The binder covers a largely helical surface of an HTH marR-type domain-containing protein from Streptomycetaceae. One long target helix presents small and hydrophobic side chains among charged ones, and the end of a second helix lies alongside.

Target sequence: MKDPGERVGYLIWQLSQAYVQRLDQALRPLKLTQAQFSALVRLSRDGALSSAELARRCGITAQSMGTALRGLVERGLVERRAHPTHGKIVEMSVTAAGVELALRAEAAVEPCEQEALEPFQPHEQEQVRAYLRRMLGALNPQALGPADEQTHDGHE

Starting minibinder: MRELAEELLAYFERARAAHGEYVRAIELDESDDRRLRRGSRVVWAERRPELARVLGRSEAELRREADAAIDAGEVLRSFDAMIDQLTARLERTA

The predicted pose of the binder on its target:
Amino acid sequence: MKDPGERVGYLIWQLSQAYVQRLDQALRPLKLTQAQFSALVRLSRDGALSSAELARRCGITAQSMGTALRGLVERGLVERRAHPTHGKIVEMSVTAAGVELALRAEAAVEPCEQEALEPFQPHEQEQVRAYLRRMLGALNPQALGPADEQTHDGHE
Amino acid sequence: MRELAEELLAYFERARAAHGEYVRAIELDESDDRRLRRGSRVVWAERRPELARVLGRSEAELRREADAAIDAGEVLRSFDAMIDQLTARLERTA
Repeated sequence: MKDPGERVGYLIWQLSQAYVQRLDQALRPLKLTQAQFSALVRLSRDGALSSAELARRCGITAQSMGTALRGLVERGLVERRAHPTHGKIVEMSVTAAGVELALRAEAAVEPCEQEALEPFQPHEQEQVRAYLRRMLGALNPQALGPADEQTHDGHE
Repeated sequence: MRELAEELLAYFERARAAHGEYVRAIELDESDDRRLRRGSRVVWAERRPELARVLGRSEAELRREADAAIDAGEVLRSFDAMIDQLTARLERTA
């Protein structure tokens, strides 16, 4: 029987629990759940998306995403838009207020990111990100966006 | 017209503050430039018709200028320039 500290799965689970607590604390003053934060960030980065596509990219159920989006729409942070040429397709898009809150939320959670990376030198921090992205690519590639670290020129 | 100009000034001041706070917090992570640019286009687009009326400029001209500044990586500077224009407009009508 393996020691728990030697299991990647146990380490991921423990890291997830610890990070989630810090993330929740950072988001509480903004009245955002993690699902709502993820949705705002994705919409701000990727543009308008269907609820189903957003759920897939955020790694949560369609029902949980629907609940998160309802709250965001009620607050005027996200809006529903019918597709201009396919009226049955409903897309979610971020409003200017949603952009502003997403930016403030990103600023508020940055200390959580820095705390997690604090034990590492800058070159080690890049390695940690690379390894985590590889593991995520194996387990849930839909959660990965374009290779953001490779987009240095030709910003949108 | 004065009330609308004041609303637009506050709007761009809020956008400038949120974008500035974000840039300060994560300035060394170029992966976030895409979000900054896309988000700023939303900010400009949402009030473009009102901005055109207040400034007496065409929406097409305003869109072109905003997009050029965003593509050049001058998002914060573009907000500052609009804040200056709106401030100057309000001073002329005071």

The binder's first helix follows the long target helix from Ala96 to Ala107. Its second helix reaches both that helix and the target's Ser44 to Gly47. Each candidate carries substitutions in the incumbent, the best binder so far. Every structure here is predicted, and every verdict on binding is computed from those structures rather than measured.

The first candidate, Y11G with D71E, brings a loss of predicted affinity. Tyr11, in the binder's first helix, rests against the target's Ala96, whereas glycine only grazes the target's Glu100. Position 71 makes no lasting contact in either form. Losing the ring is the likelier cause, especially as glycine also tends to destabilize helices.

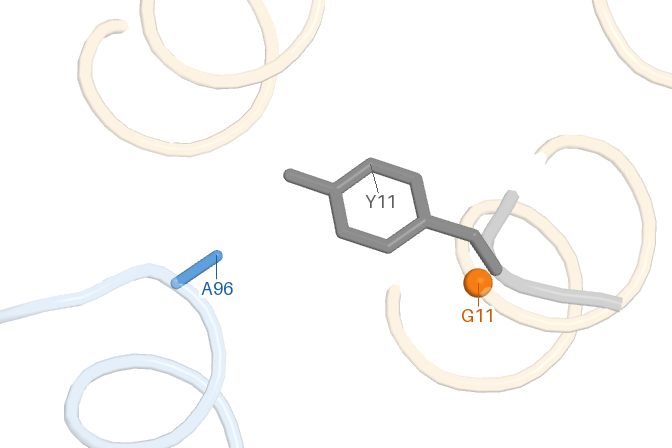
Y11G is shown beside the target's Ala96, with the old side chain in gray, the new residue in orange and the target in blue. Each close-up shows one of several predicted models, with close polar atoms joined by dashes; the text goes by what most predictions agree on, which may be fewer bonds.

The binder with H19R, A25F, I26V and R37L is predicted to fall far short of the incumbent. Arg19 keeps histidine's contact with the target's Leu103 and adds a salt bridge to Glu100. Phe25 extends from the target's Ala107 to Glu110, Val26 still meets Glu110, and position 37 stays uninvolved. However, the binder's Tyr11, Ala18 and Val42 each lose a contact, suggesting that local additions come at the expense of the wider fit.

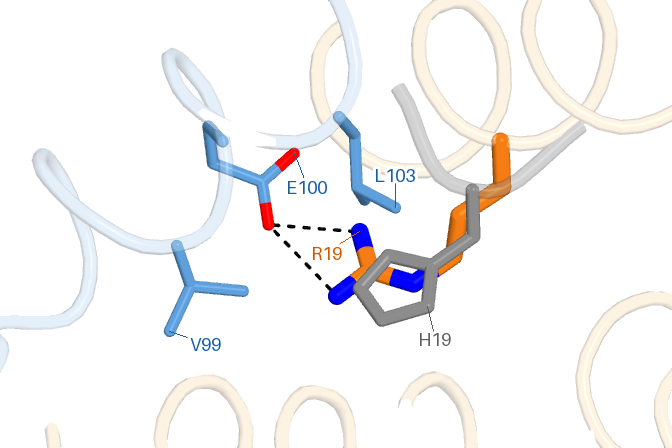
H19R is shown with the target's Val99, Glu100 and Leu103.

The R35W, V42I variant, set against the incumbent, is a stronger binder in the model. Both sites lie in the binder's second helix. Arg35 touches the target's Arg45 and forms a salt bridge with Glu106. Tryptophan gives up that bridge but spreads across Ser44, Arg45, Ala102, Leu103 and Glu106. Ile42 retains valine's contacts with the target's Thr95 and Val99, though not Val94. A broad ring plausibly covers this patch better than a flexible charged chain, although the two changes are not separated. This candidate becomes the incumbent.

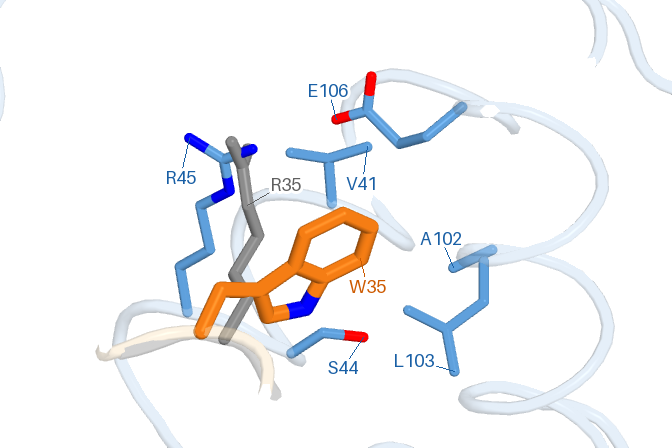
R35W is shown with the target's Ser44, Arg45, Ala102, Leu103 and Glu106.

With A18L and R38F, the modelled binder appears far weaker. The incumbent's Ala18 sits against the target's Glu100, Leu103 and Arg104, while its Arg38 lies along Ser44 to Gly47 and hydrogen-bonds to the backbone of Arg45. Leucine needs more room, and phenylalanine cannot make that bond. The candidate cannot be placed reliably on the target, so both explanations are inferences from the incumbent.

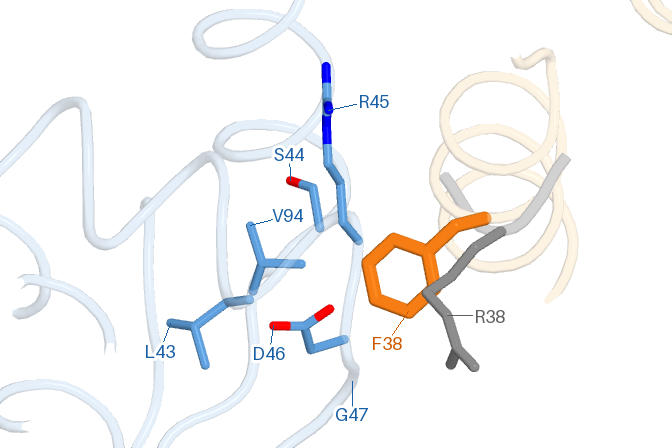
R38F, overlaid on the incumbent's pose, is shown with the target's Leu43 to Gly47 and Val94.

Together, Y22R, L36V, R38T and E46Y greatly weaken predicted binding. They remove the binder's Tyr22 ring from the target's Leu103 and Glu106, shorten a leucine that skims Leu103, and replace Arg38 and Glu46, which hydrogen-bond to the target backbone at Arg45 and Ala96. No dependable arrangement emerges, and the blame cannot be divided.

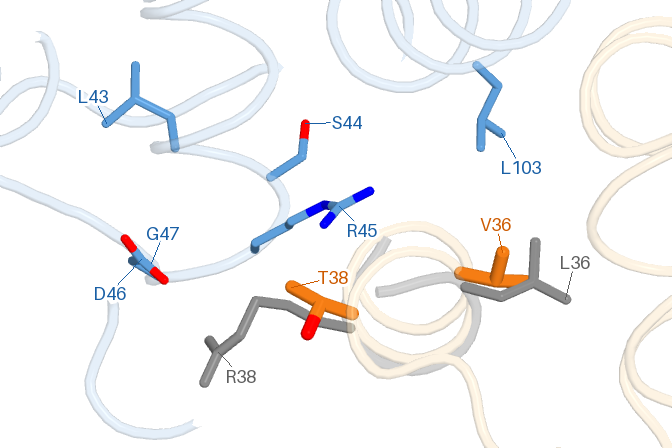
R38T and L36V, overlaid on the incumbent's pose, are shown with the target's Leu43 to Gly47 and Leu103.

Combining L36I, R38I, I42E and E46A gives a large drop in predicted affinity, and the binder's position is again uncertain. Beyond altering the marginal contact at position 36, this set removes both side chains that bond to the target backbone. It also puts a charge where the binder's Ile42 meets the target's Thr95 and Val99, probably a poor setting for a carboxylate.

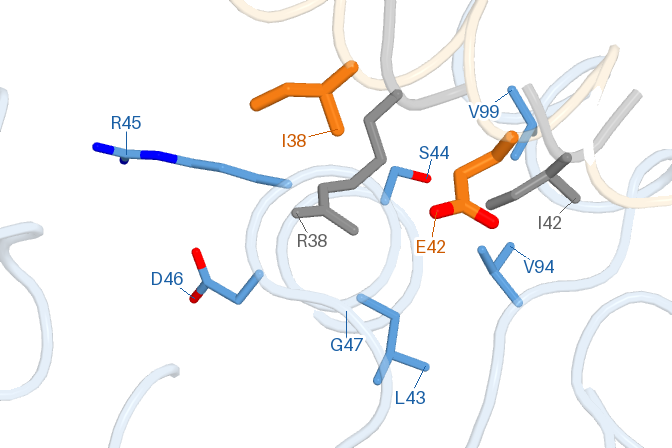
R38I and I42E are shown with the target's Leu43 to Gly47, Val94 and Val99.

The binder with Y11I, Y22K, I42V and E46R is expected to underperform the incumbent badly. Two rings leave the target's Ala96 and Leu103, and position 42 reverts to valine. Arginine also cannot accept a hydrogen bond from the target's Ala96 backbone as glutamate can. With no trustworthy model of the complex, any of these may contribute.

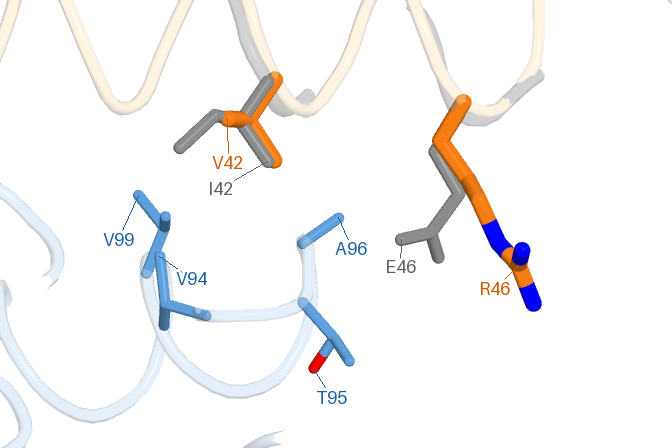
I42V and E46R, overlaid on the incumbent's pose, are shown with the target's Val94, Thr95, Ala96 and Val99.

The E21R, R34S variant is a much weaker predicted binder than the incumbent. Position 21, in the first helix, still touches the target's Ala107, but now brings a positive charge close to its Arg104. Ser34 loses arginine's faint contact with the target's Ala147. Repulsion between like charges is a reasonable, though unisolated, explanation.

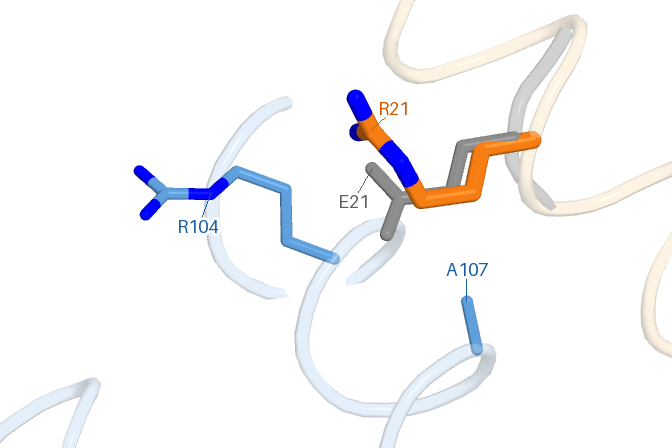
E21R is shown with the target's Arg104 and Ala107.

Carrying E21G, I26V, R38K and E46N, the next candidate seems far weaker in the model and finds no well-defined position. Glycine removes the side chain facing the target's Ala107, and valine trims a loop residue near Glu110. Lys38 preserves charge and Asn46 preserves polarity, but both are shorter than the residues they replace and may not reproduce their bonds to the target backbone.

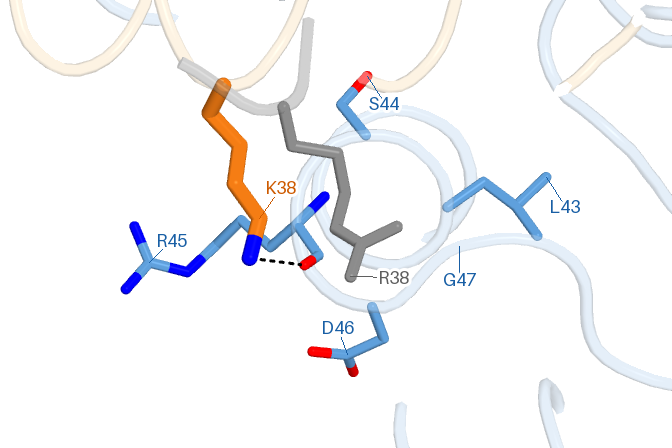
R38K is shown with the target's Leu43 to Gly47.

The set Y11F, A18V, E21Y and V43F sharply reduces predicted binding. The first three positions keep their target partners, and Phe43, in the second helix, extends from the target's Ala96 to Val99 and Glu100. The contacts do not explain the loss, though added bulk may disturb how the helices sit.

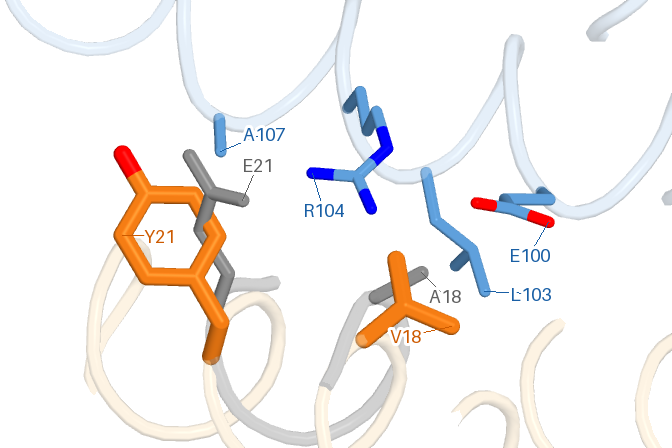
A18V and E21Y are shown with the target's Glu100, Leu103, Arg104 and Ala107.

For H19F, A25E, I26F and E46M, the prediction is a large loss of affinity, with no reliable placement. Rings replace binder residues near the target's Leu103 and Glu110. Glu25 introduces an acid opposite the target's Ala107, close to acidic neighbours, and Met46 gives up the carboxylate that bonds to the Ala96 backbone. Their separate effects are unknown.

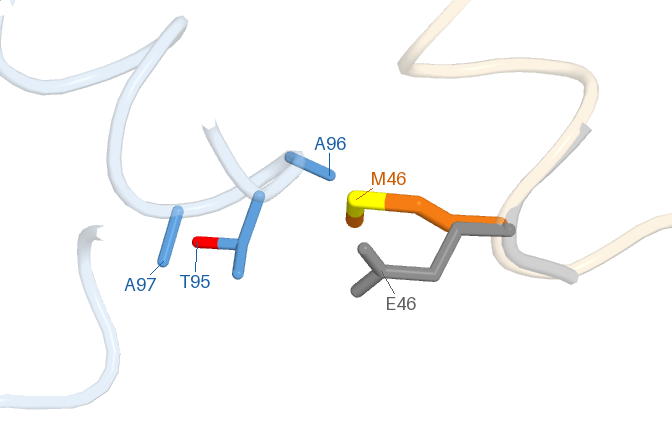
E46M, overlaid on the incumbent's pose, is shown with the target's Thr95, Ala96 and Ala97.

The binder with Y11E and A18Y is predicted to trail the incumbent. Glu11 no longer holds the target's Ala96. Tyr18, despite its size, keeps Glu100 and Leu103 but loses Arg104. The binder's Leu36 settles against the target's Leu103, apparently without making up the difference.

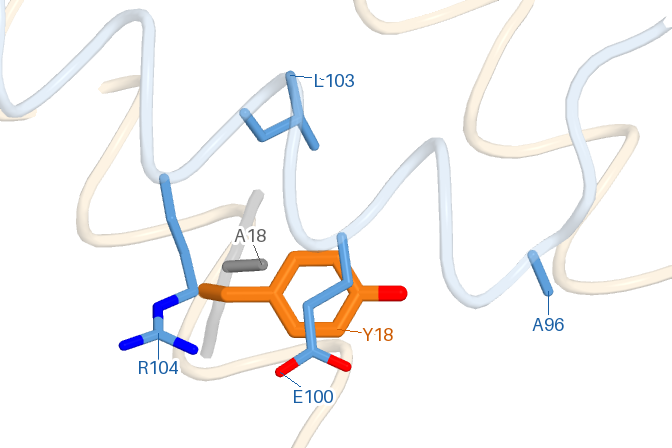
A18Y is shown with the target's Ala96, Glu100, Leu103 and Arg104.

Against the incumbent, the Y22T, I26N variant has much lower computed affinity. Thr22 still touches the target's Leu103 and Glu106 and even hydrogen-bonds to the Leu103 backbone. Asn26 meets the target's Glu110 more fully, while the binder's Val43 loses Ala96. A small polar side chain probably cannot replace the surface that a ring buries.

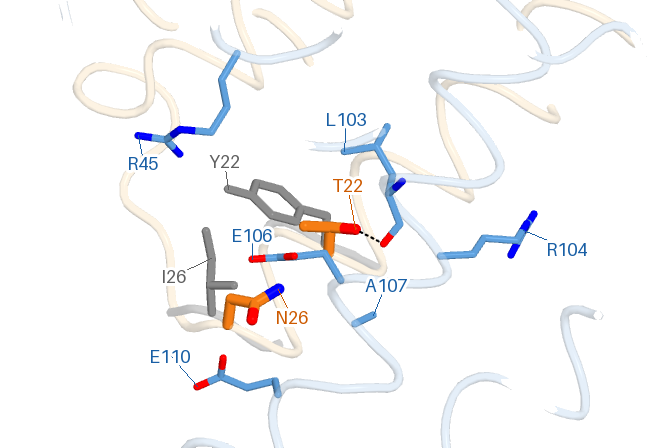
Y22T and I26N are shown with the target's Arg45, Leu103, Glu106, Ala107 and Glu110.

With V23M, E27P, W35Y and G39A, the modelled binder appears stronger. Tyr35 keeps tryptophan's partners except the target's Ala102 and adds a hydrogen bond to Glu106. Ala39 places a methyl group against the target's Val99, which glycine only brushes. Pro27, in the loop, lightly touches the target's Glu110 and Gln114, and Met23 makes no lasting contact.

Elsewhere, the binder's Tyr22 gains a hydrogen bond and its Asp32 a salt bridge, both to the target's Arg45, while its Val43 leaves Ala96. The benefit plausibly comes from combining close packing with polar partners for the target's charges, though no single substitution can take the credit. All four are carried forward in the new incumbent.

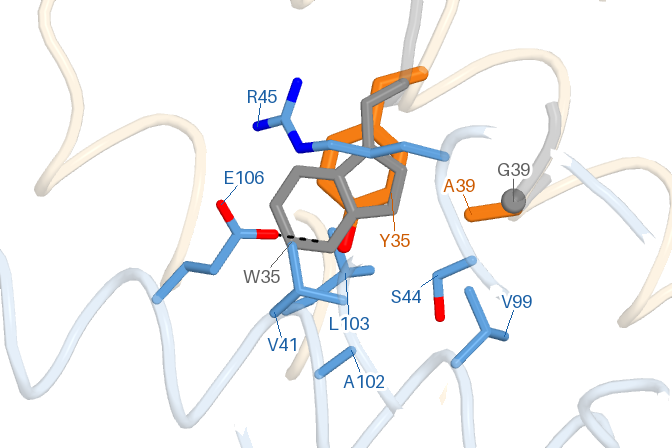
W35Y and G39A are shown with the target's Ser44, Arg45, Val99, Leu103 and Glu106.

The pair I42V and A88R leaves predicted binding essentially unchanged, so the incumbent stays. Val42 keeps isoleucine's contacts with the target's Ala96 and Val99 and adds Thr95 and His155. Position 88, in the fourth helix, remains off the interface. Either branched hydrophobic residue seems to suit position 42.

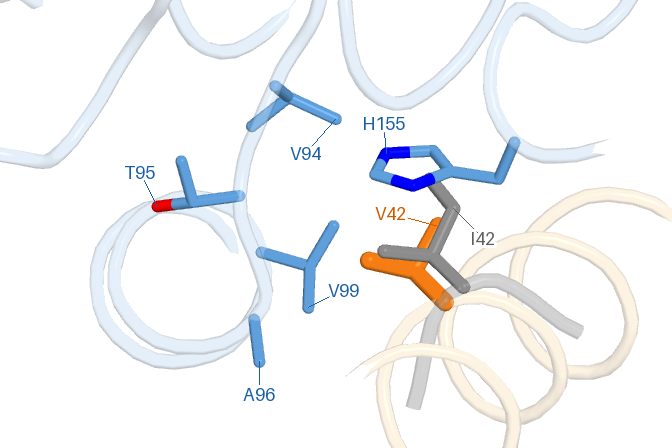
I42V is shown with the target's Val94, Thr95, Ala96, Val99 and His155.

Introducing R14Y and A15R produces a steep fall in predicted affinity. Both first-helix positions originally just skirt the target's Glu100. Tyr14 now contacts Glu100 and Arg104, with a backbone hydrogen bond to the latter, and Arg15 forms a salt bridge with Glu100. Meanwhile, the binder's Tyr11 loses Ala96, its Ala18 loses Leu103, and its Glu46 loses its backbone bond. The new contacts seem to displace more valuable ones.

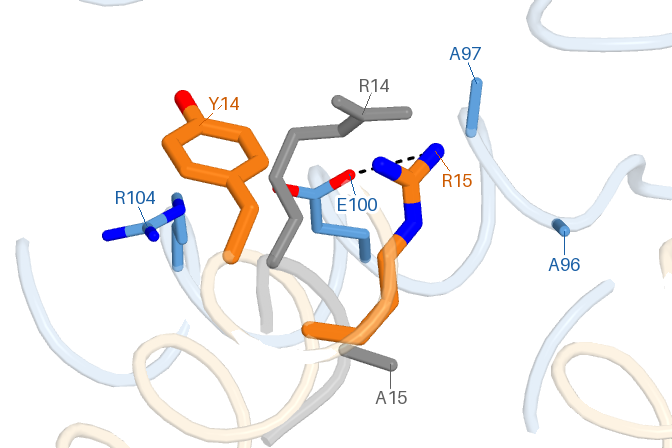
R14Y and A15R are shown with the target's Ala96, Ala97, Glu100 and Arg104.

The binder with Y22M and A39M is predicted to lag far behind the incumbent. Met22 still meets the target's Leu103 and Glu106 but cannot hydrogen-bond to Arg45. Met39 reaches the target's Ser44 as well as Val99. The binder's Ile26 gains contact with Glu106, but its Tyr35 loses the bond to that residue and its Ala18 loses Arg104. A missing hydroxyl, crowding at position 39, or both may unsettle the polar network.

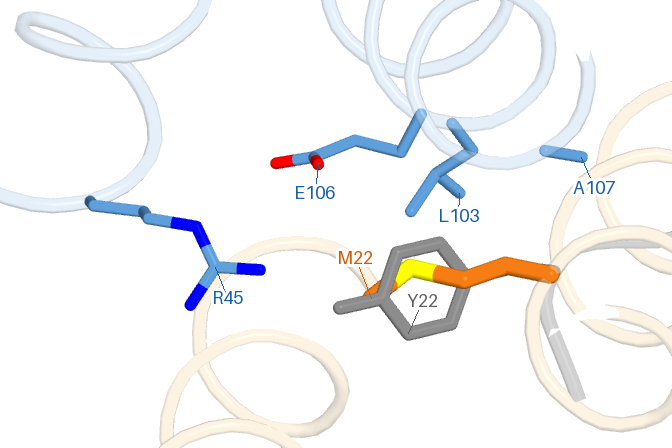
Y22M is shown with the target's Arg45, Leu103, Glu106 and Ala107.

The A18V, L36A variant is a weaker predicted binder than the incumbent. Val18 keeps alanine's target partners, while Ala36 loses a slight contact with the target's Leu103. The binder's Ala39 and Val43 pick up Leu103 and Glu100, but its Tyr11 leaves Ala96 and its Tyr22 loses the bond to Arg45. A shifted fit would agree with the other candidates that enlarge position 18, although none changes it alone.

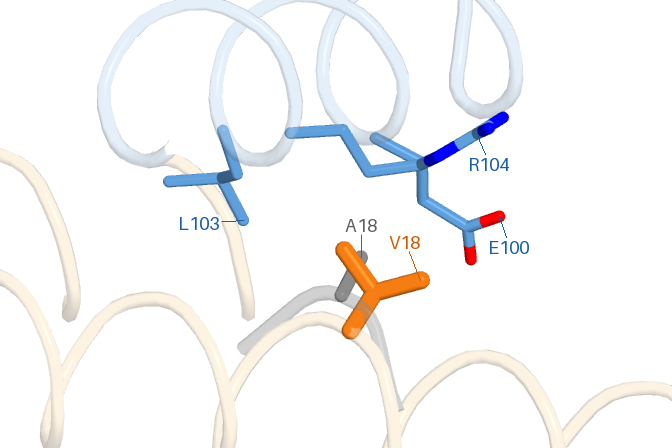
A18V is shown with the target's Glu100, Leu103 and Arg104.

The best design overall carries V23M, E27P, R35Y, G39A and V42I relative to the start. It is predicted to bind far better than the starting minibinder, and its interface is modelled with confidence.

Final sequence: MRELAEELLAYFERARAAHGEYMRAIPLDESDDRYLRRASRIVWAERRPELARVLGRSEAELRREADAAIDAGEVLRSFDAMIDQLTARLERTA

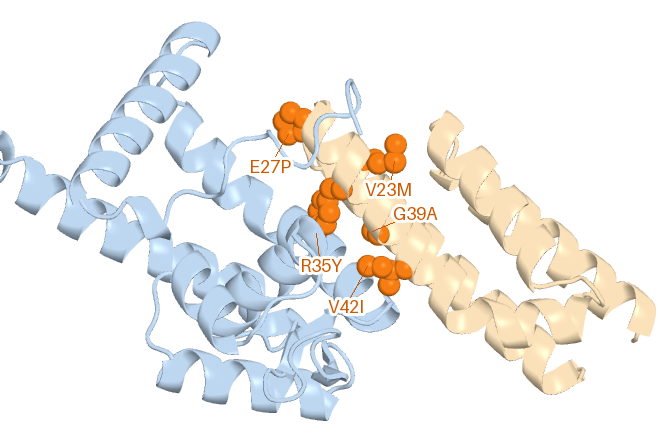
The final complex is shown with the target in pale blue, the binder in pale orange and side chains that differ from the start as orange spheres.

For this target, the predictions favor aromatic residues at binder positions 22 and 35, covering the target's Leu103. Tyrosines there can also hydrogen-bond to the target's Arg45 and Glu106, with the binder's Asp32 supplying a further partner for Arg45. They favor keeping the binder's Arg38 and Glu46 for their bonds to the target backbone, Tyr11 against the target's Ala96, and isoleucine or valine at position 42 against its Val99. Alanine suits the close approaches at binder positions 18, 25 and 39.

The predictions disfavor bulk at those alanines, a positive charge at position 21 near the target's Arg104, and new contacts with its Glu100 that cost established ones. Because every candidate changes several residues, these preferences describe a favored combination more securely than the worth of any one side chain.